User: The target is a HicB-like antitoxin domain-containing protein from Methanosphaerula palustris. How does the starting antibody Fv sit on it?

Target: MRYLNYRILLRKEPESGYTTVTVPMLPGCVTYGETIDDAITMAREAIELSIEDLQEKGEDIPTEEGLLEYILTIEAHA

Starting design: VH: EVQLVESGGGLVQPGGSLRLSCAASGFTLSKNSIHWVRQAPGKGLEWVAVIFSSGSNTAYADSVKGRFTISADTSKNTAYLQMNSLRAEDTAVYYCARNHRAFPGAAAYWGQGTLVTVSS VL: DIQMTQSPSSLSASVGDRVTITCRASQDVRQFLAWYQQKPGKAPKLLIYSGQNLLSGVPSRFSGSGSGTDFTLTISSLQPEDFATYYCQQVFIPPYTFGQGTKVEIK

Backbone model:
């Protein structure tokens, strides 16, 4: 079994209460779930479909090798 | 093979009640959302209700809130739409539908529909 | 509730024409819009989910674009089997409202 890792960004939507998901390395790969756990399940399905589509077309599969993550704190000027 | 079969449609008088069934096969309700969508004769599509995979999270169109209840019986792999206080404007073909594999809001699998006629 | 308005309500076109249908939401729905095709007497068929993602088995002449409030379904070269009614649906915030539909007819 070969494993690929993808970061996902989750956002809880205030109006619906759902959790939306984006996948930075796969920009067209977006979904949501009613809970965080459901959103993760939906994201797995969406990522797998994106990879299947790339393989079918013979395109390179993006990976996160070498990607670094950092959070910057800035002062907002008023 | 994913299949959805609606049943329970028919003729009913205004103010009456009817329960529609959506028998599912080829997937489990516990991991999918089920939608009801209706279409009045010669008209467009109108979304009616959804039940999400947990079975406790539901939503309804404003036109049916308080009158219709969506539910699911996971032991029978069947969803239901209980329709109370029916009105003539509820006359339509009612479709049940299941979500797309990767997206709970988009209906990828549809039944053939069941006709509900509300008439004196 | 989010209202979805399609334009045009109907159109006539010839085989081989490029057809464009627009859908406007009354508020931001991000990328969460679906497109359906429906032929008379049949259940709707999902074409596009999340604004631009083509369902497996749907011909590549169909494409979706847009985000936020303005969305477009394009058929690059209309085929005989594409004469149908097309619906958009916002799938972001319940109730998941449909547009009123666009009927594509033979010229």
């Amino acid at each position: 079994m070969r494993y690929l890792n993808y970061r996902i960004l989750l956002r809880k939507e205030p109006e619906s209460g759902y959790t939306t998901v984006t996948v930075p390395m796969l920009p067209g790969c977006v979904t949501y779930g009613e809970t965080i756990d459901d959103a993760i399940t939906m994201a797995r399905e969406a990522i797998e479909l994106s990879i299947e589509d790339l393989q079918e077309k013979g395109e390179d599969i993006p990976t996160e090798e070498g990607l670094l993550e950092y959070i910057l704190t800035i002062e907002a000027h008023a | 093979e994913v299949q959805l079969v609606e049943s329970g449609g028919g003729l009913v008088q205004p103010g009456g009640s009817l329960r529609l069934s959506c028998a599912a096969s080829g997937f489990t309700l516990s991991k999918n959302s089920i939608h009801w969508v209706r279409q009045a004769p010669g008209k467009g599509l109108e979304w009616v209700a959804v039940i999400f995979s947990s079975g406790s999270n539901t939503a309804y169109a404003d036109s049916v809130k308080g009158r219709f209840t969506i539910s699911a019986d996971t032991s029978k792999n069947t969803a239901y739409l209980q329709m109370n206080s029916l009105r003539a404007e509820d006359t339509a073909v009612y479709y049940c539908a299941r979500n797309h594999r990767a997206f709970p809001g988009a209906a990828a699998y549809w039944g053939q529909g069941t006709l509900v006629t509300v008439s004196s | 509730d989010i209202q979805m308005t399609q334009s045009p309500s109907s159109l006539s076109a010839s085989v081989g024409d490029r057809v464009t249908i627009t859908c406007r939401a009354s508020q931001d729905v991000r990328q969460f819009l679906a497109w359906y095709q429906q032929k008379p007497g049949k259940a709707p068929k999902l074409l596009i989910y999340s604004g631009q993602n083509l369902l497996s088995g749907v011909p590549s002449r169909f494409s979706g674009s847009g985000s936020g409030t303005d969305f477009t379904l394009t058929i690059s070269s209309l085929q005989p089997e594409d004469f149908a009614t097309y619906y958009c649906q916002q799938v972001f915030i319940p109730p998941y409202t449909f547009g009123q539909g666009t009927k594509v007819e033979i010229k």

Reply: The heavy-chain CDR-H3 loop lies between the target's Val30–Tyr32 strand and an acidic helix bearing Glu45. The light chain covers that strand and reaches toward target Glu13. Numbering runs sequentially along each chain. Every structure and binding outcome here is computed, and none is measured.

User: Take phenylalanine in place of heavy-chain Ala102 and threonine in place of heavy-chain Gly105. Ala102 rests against target Glu45 and Ala46, and their backbones hydrogen-bond to target Thr31 and Tyr32, respectively. Do these swaps undermine predicted binding?

Reply: Yes, severely. No reliable pose emerges. Larger side chains may crowd the loop, though either swap could be responsible.

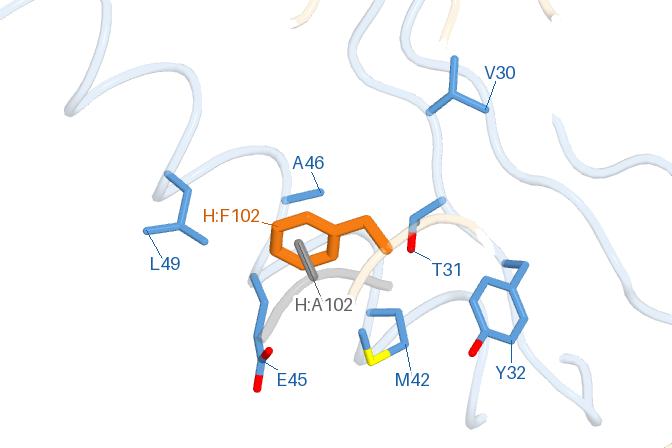
Phenylalanine in place of heavy-chain Ala102 near target Thr31, Glu45 and Ala46, with the old side chain gray, the new orange and target residues blue. Dashes in these pictures mark polar contacts in a single prediction; the discussion ignores those that don't recur across predictions.

User: Is predicted binding worse or better with isoleucine in place of both heavy-chain Asn57, beside target Glu34, and light-chain Phe92, against target Glu13?

Reply: Far worse. Without a trustworthy pose, the cause stays unclear.

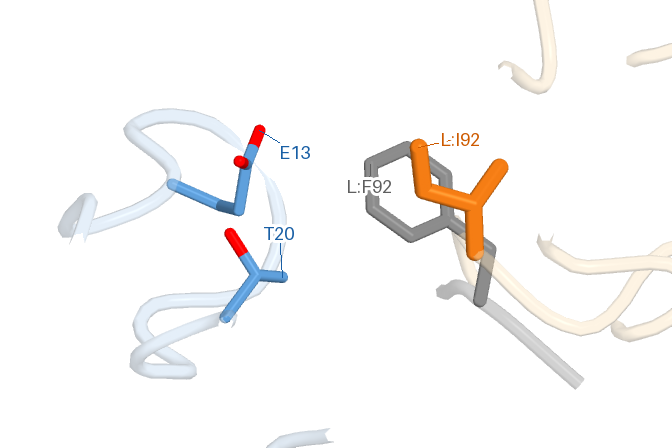
Isoleucine in place of light-chain Phe92, near target Glu13 and Thr20.

User: Consider leucine in place of heavy-chain Phe103, aspartate in place of heavy-chain Gly105 and glutamate in place of light-chain Arg30. Phe103 covers target Thr31 and Tyr32, Gly105 bonds to Tyr32, and Arg30 pairs with target Glu13 near Arg11. Is the binder modelled as less effective?

Reply: Yes, much less, with no dependable placement. Putting a negative charge opposite Glu13 is one plausible cause.

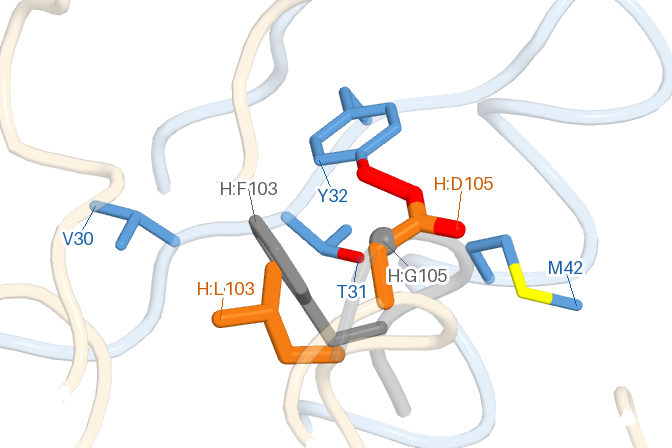
Leucine in place of heavy-chain Phe103 and aspartate in place of Gly105, near target Thr31 and Tyr32.

User: Light-chain Phe32 lies across target Thr20 and Val30–Tyr32, while light-chain Ser50 grazes Val30. Does lysine in place of Phe32, with glycine in place of Ser50, undermine the predicted fit?

Reply: Yes, badly, and the pose becomes uncertain. A flexible, charged chain probably cannot replace the ring's broad surface, although the glycine may contribute.

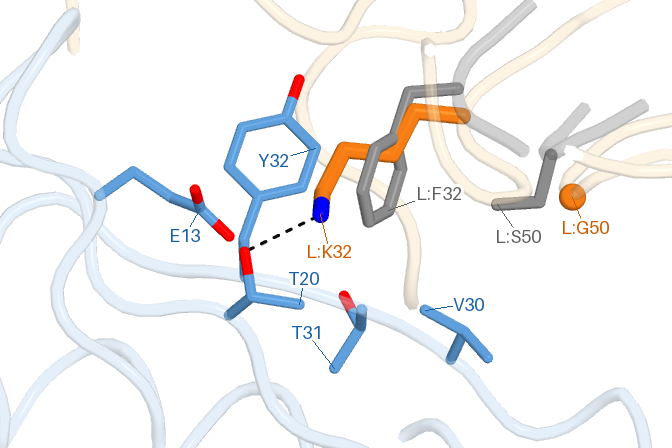
Lysine in place of light-chain Phe32 and glycine in place of Ser50, near target Thr20, Val30 and Tyr32.

User: What about serine in place of heavy-chain Gly55, which has no steady contact, and valine in place of light-chain Asn53, which hydrogen-bonds to target Gly28's backbone? Worse or better?

Reply: Better, by prediction, so both carry forward. Ser55 takes over the hydrogen bond to target Glu34 from heavy-chain Ser54. Val53 only brushes Gly28, but light-chain Ser50 now bonds to target Val30's backbone. These rearranged bonds may explain the gain.

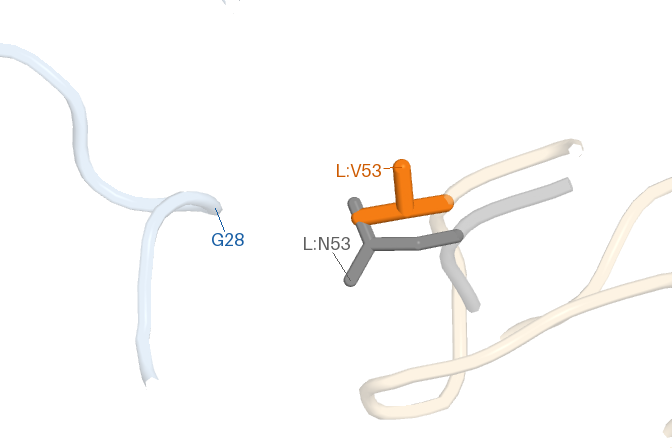
Valine in place of light-chain Asn53, beside target Gly28.

User: Now the heavy chain gets methionine in place of Phe52, against target Tyr18 and Glu34, and glutamate in place of Arg101, paired with target Glu45, Glu48 and Glu52. The light chain gets lysine in place of Arg30, by target Glu13, and glutamine in place of Pro94, on Tyr18. Is this less effective than the best design so far?

Reply: Yes, far less in the predictions, which give no convincing pose. Repulsion between Glu101 and the acidic helix is a likely contributor.

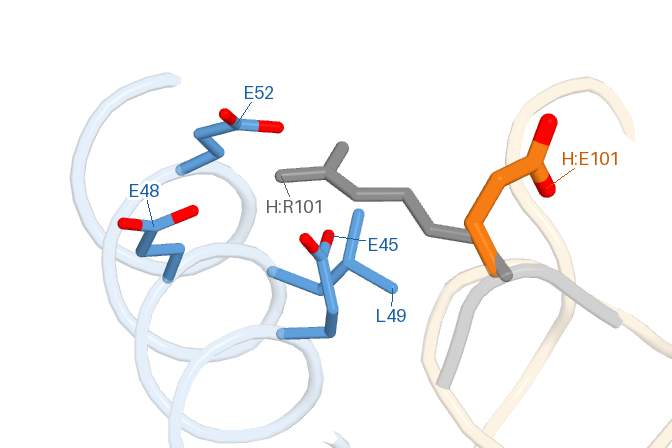
Glutamate in place of heavy-chain Arg101, laid onto the earlier pose near target Glu45, Glu48 and Glu52.

User: Take histidine in place of heavy-chain Asn57, now bonded to target Glu34, and phenylalanine in place of heavy-chain Ala102, by the helix. Add serine in place of light-chain Tyr49, skimming target Leu49, and phenylalanine in place of light-chain Val91, backbone-bonded to target Tyr32. Does that undermine the best design so far?

Reply: Yes, predicted binding falls sharply, without a credible pose. Phe102 again accompanies a large loss, suggesting limited room, though it never appears alone.

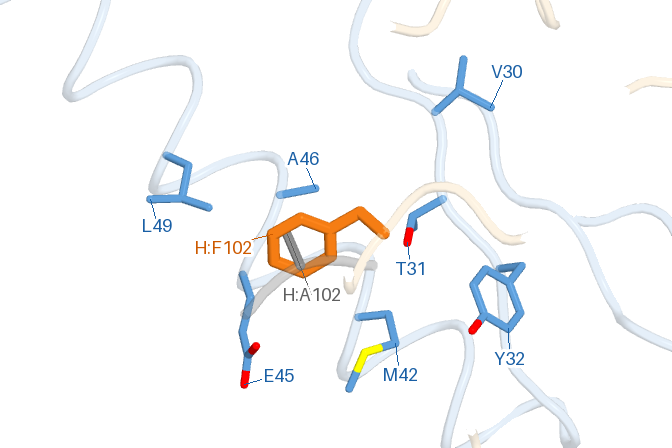
Phenylalanine in place of heavy-chain Ala102, near target Thr31, Glu45 and Ala46.

User: Is predicted binding worse or better with leucine in place of both light-chain Arg30, paired with target Glu13, and light-chain Gln31, on target Val30?

Reply: Much worse. Leu31 keeps the Val30 contact, but Leu30 scarcely reaches target Glu13 and Thr20, and light-chain Tyr96 loses its hydrogen bond to target Tyr32. The missing salt bridge probably matters.

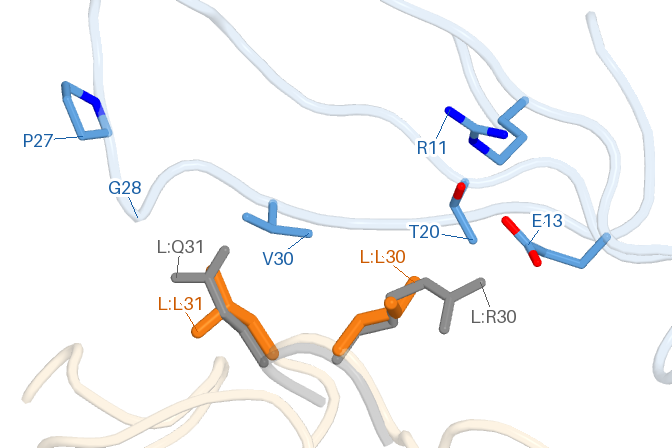
Leucine in place of light-chain Arg30 and Gln31, near target Arg11, Glu13 and Val30.

User: Does tyrosine in place of heavy-chain Arg101, among the target's helix glutamates, with glutamine in place of light-chain Tyr49, near target Leu49, make the binder less effective?

Reply: Yes, the modelled loss is large and the placement unreliable. Tyrosine cannot form arginine's salt bridges, which may be why.

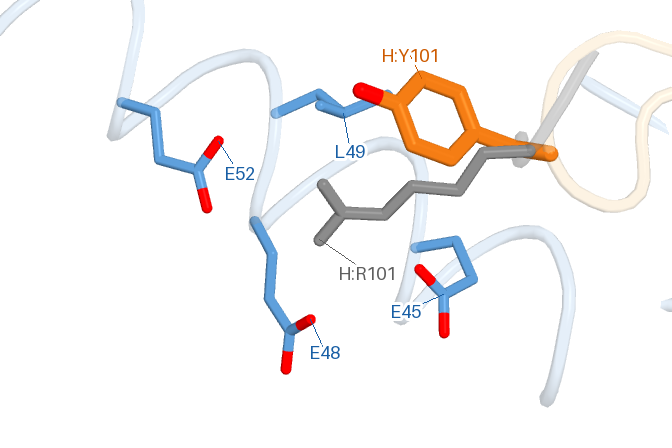
Tyrosine in place of heavy-chain Arg101, laid onto the earlier pose near target Glu45, Glu48 and Glu52.

User: Consider leucine in place of light-chain Gln31, on target Val30, and methionine in place of light-chain Tyr96, bonded to target Tyr32. Do they undermine predicted binding?

Reply: No, they build on it, and both stay. Leu31 rests on Val30, Met96 meets target Tyr18, and heavy-chain Asn57 settles against target Glu34. Nonpolar contact plausibly helps. This also points to Arg30's removal as the trouble in the double-leucine design.

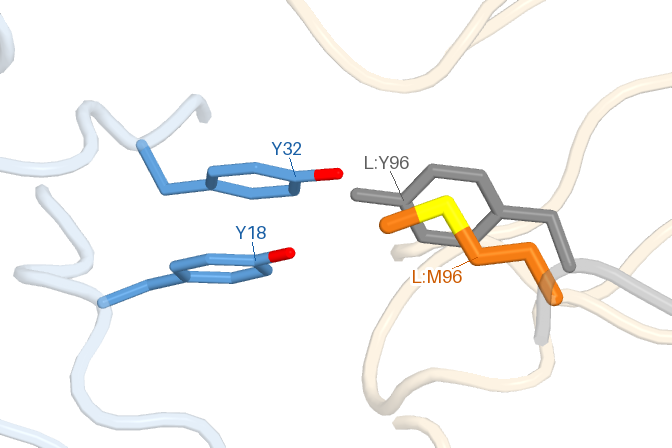
Methionine in place of light-chain Tyr96, near target Tyr18 and Tyr32.

User: Heavy-chain Pro104 sits against target Tyr32 and Met42, and light-chain Val91's backbone bonds to Tyr32. Is predicted binding worse or better with glycine in place of Pro104 and leucine in place of Val91?

Reply: Worse. Gly104 makes only glancing contact and Leu91 none that lasts. Heavy-chain Arg101 shifts from target Glu45 toward Thr31 and Tyr32. Losing proline's rigid ring may loosen the loop.

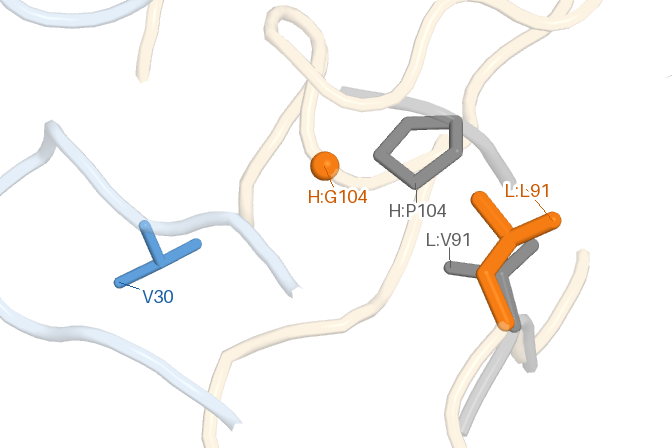
Glycine in place of heavy-chain Pro104 and leucine in place of light-chain Val91 near target Val30, with the old binder laid onto the new pose.

User: Does leucine in place of heavy-chain Phe52, against target Tyr18 and Glu34, with arginine in place of light-chain Tyr49, near target Leu49, make the binder less effective?

Reply: Yes, it is predicted to bind less well. Leu52 keeps its partners, and Arg49 merely grazes target Leu49 and Asp53. Heavy-chain Phe103 leaves target Thr31 and light-chain Met96 leaves Tyr18, suggesting looser packing.

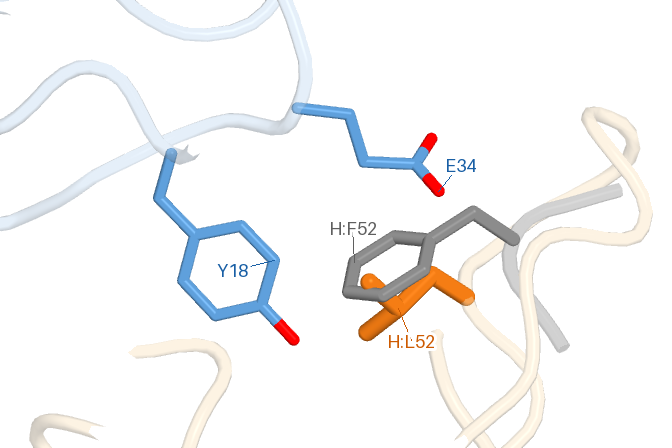
Leucine in place of heavy-chain Phe52, beside target Tyr18 and Glu34.

User: Take leucine in place of heavy-chain Phe52, on target Tyr18 and Glu34, and glycine in place of both heavy-chain Ser56, without steady contact, and heavy-chain Pro104, on target Tyr32 and Met42. Add leucine in place of light-chain Ile93, on target Glu15. Does that undermine predicted binding?

Reply: Yes, greatly. Leu52 keeps its contacts and Leu93 adds target Ser16, but Gly104 barely engages, and heavy-chain Arg101 again loses target Glu45 and Leu49. That repetition casts suspicion on Gly104.

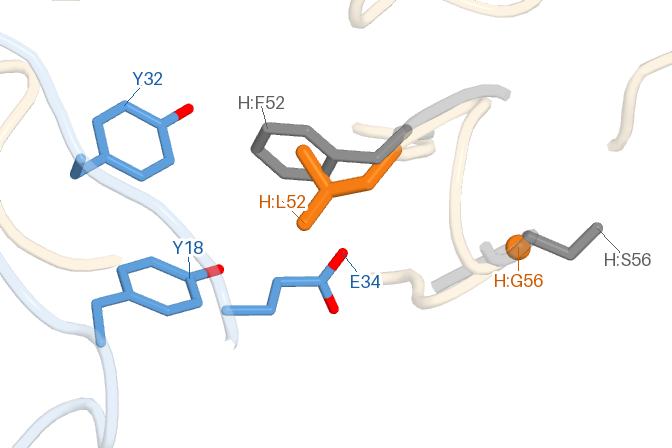
Leucine in place of heavy-chain Phe52 and glycine in place of Ser56 near target Tyr18 and Glu34, with the old binder laid onto the new pose.

User: In the heavy chain, Lys31 has no steady partner, His100 brushes target Leu49, and Phe103 covers target Thr31 and Tyr32. Is predicted binding worse or better with asparagine in place of Lys31 and arginine in place of both His100 and Phe103?

Reply: Better, and all three carry forward. Arg100 pairs with target Glu45, Arg103 lies along Leu49 to reach target Asp53, and heavy-chain Arg101 now pairs with target Asp38. Asn31 stays unengaged. Charge matching along the helix seems to outweigh contacts lost by heavy-chain Phe52 and Asn57.

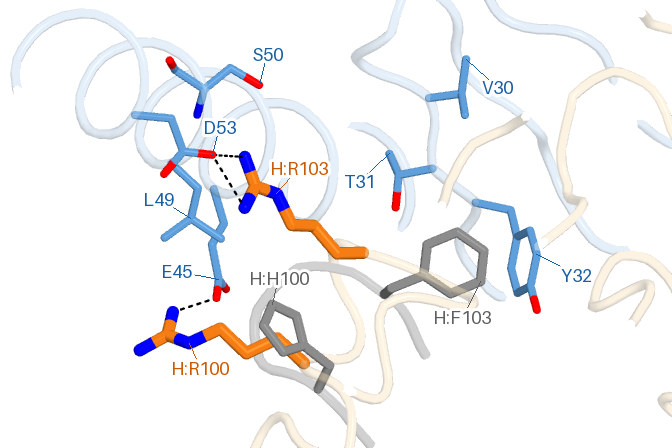
Arginine in place of heavy-chain His100 and Phe103, near target Glu45, Leu49 and Asp53.

User: Consider threonine in place of heavy-chain Ser33 and aspartate in place of heavy-chain Gly105, neither now in steady contact. Add leucine in place of both light-chain Val91, bonded to target Tyr32, and light-chain Ile93, on target Glu15. Is the binder less effective?

Reply: No, it is predicted to be more effective, and these swaps stay. Leu91 keeps the backbone bond, Leu93 extends to target Ser16, Asp105 skims target Val30, and Thr33 has no steady partner. Heavy-chain Asn57 loses its bond to target Glu34. These contacts do not clearly explain the gain, but Asp105 and both leucines evidently can be tolerated.

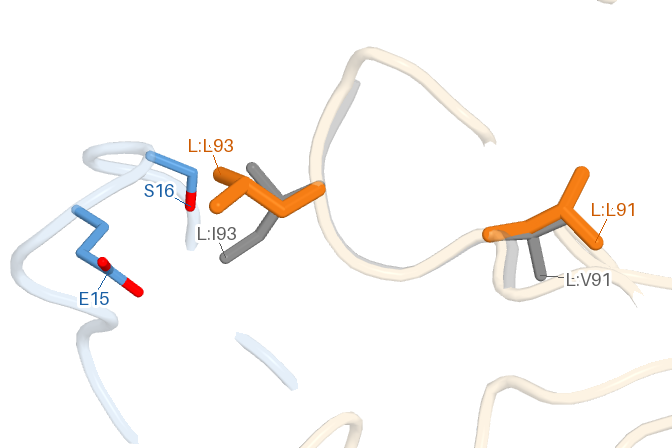
Leucine in place of light-chain Ile93 and Val91, with target Glu15 and Ser16.

User: Does tryptophan in place of light-chain Leu54, grazing target Lys57, with threonine in place of light-chain Leu91, bonded to target Tyr32, undermine the best design so far?

Reply: Yes, predicted binding weakens. Trp54 gains a backbone hydrogen bond to Lys57 and Thr91 retains the one to Tyr32, so the contacts leave the decline unexplained.

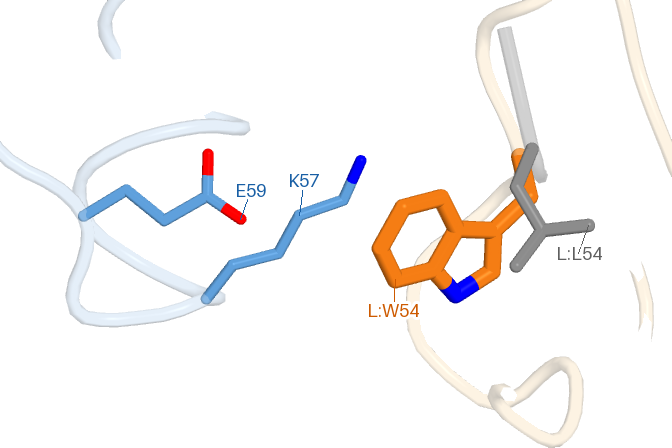
Tryptophan in place of light-chain Leu54, near target Lys57 and Glu59.

User: Which design is best overall?

Reply: The one completed by heavy-chain Thr33 and Asp105 and light-chain Leu91 and Leu93. It has a confidently modelled interface and is predicted to bind far better than the start.

Final design: VH: EVQLVESGGGLVQPGGSLRLSCAASGFTLSNNTIHWVRQAPGKGLEWVAVIFSSSSNTAYADSVKGRFTISADTSKNTAYLQMNSLRAEDTAVYYCARNRRARPDAAAYWGQGTLVTVSS VL: DIQMTQSPSSLSASVGDRVTITCRASQDVRLFLAWYQQKPGKAPKLLIYSGQVLLSGVPSRFSGSGSGTDFTLTISSLQPEDFATYYCQQLFLPPMTFGQGTKVEIK

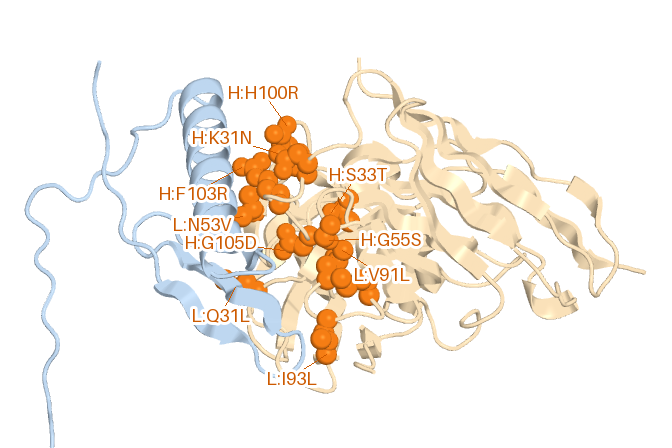
The whole final complex, with the target pale blue, the binder pale orange and side chains differing from the start as orange spheres.

User: What does this target want from a binder?

Reply: The predictions favor arginines at heavy-chain 100, 101 and 103, facing target Glu45, Asp38 and Asp53, with small Ala102 and rigid Pro104 fitting against the target's strand and helix. Heavy-chain Ser55 offers a hydroxyl to target Glu34. In the light chain, they favor Arg30 opposite target Glu13, aromatic Phe32 over the strand, Phe92 against Glu13, and leucines at 31, 91 and 93, with the backbone at 91 bonding to target Tyr32.

They disfavor designs that remove arginine from heavy-chain 101 or light-chain 30, enlarge heavy-chain 102, put glycine at heavy-chain 104 or leucine at heavy-chain 52, or give up light-chain Phe32. Because the swaps come in groups, each preference remains an inference.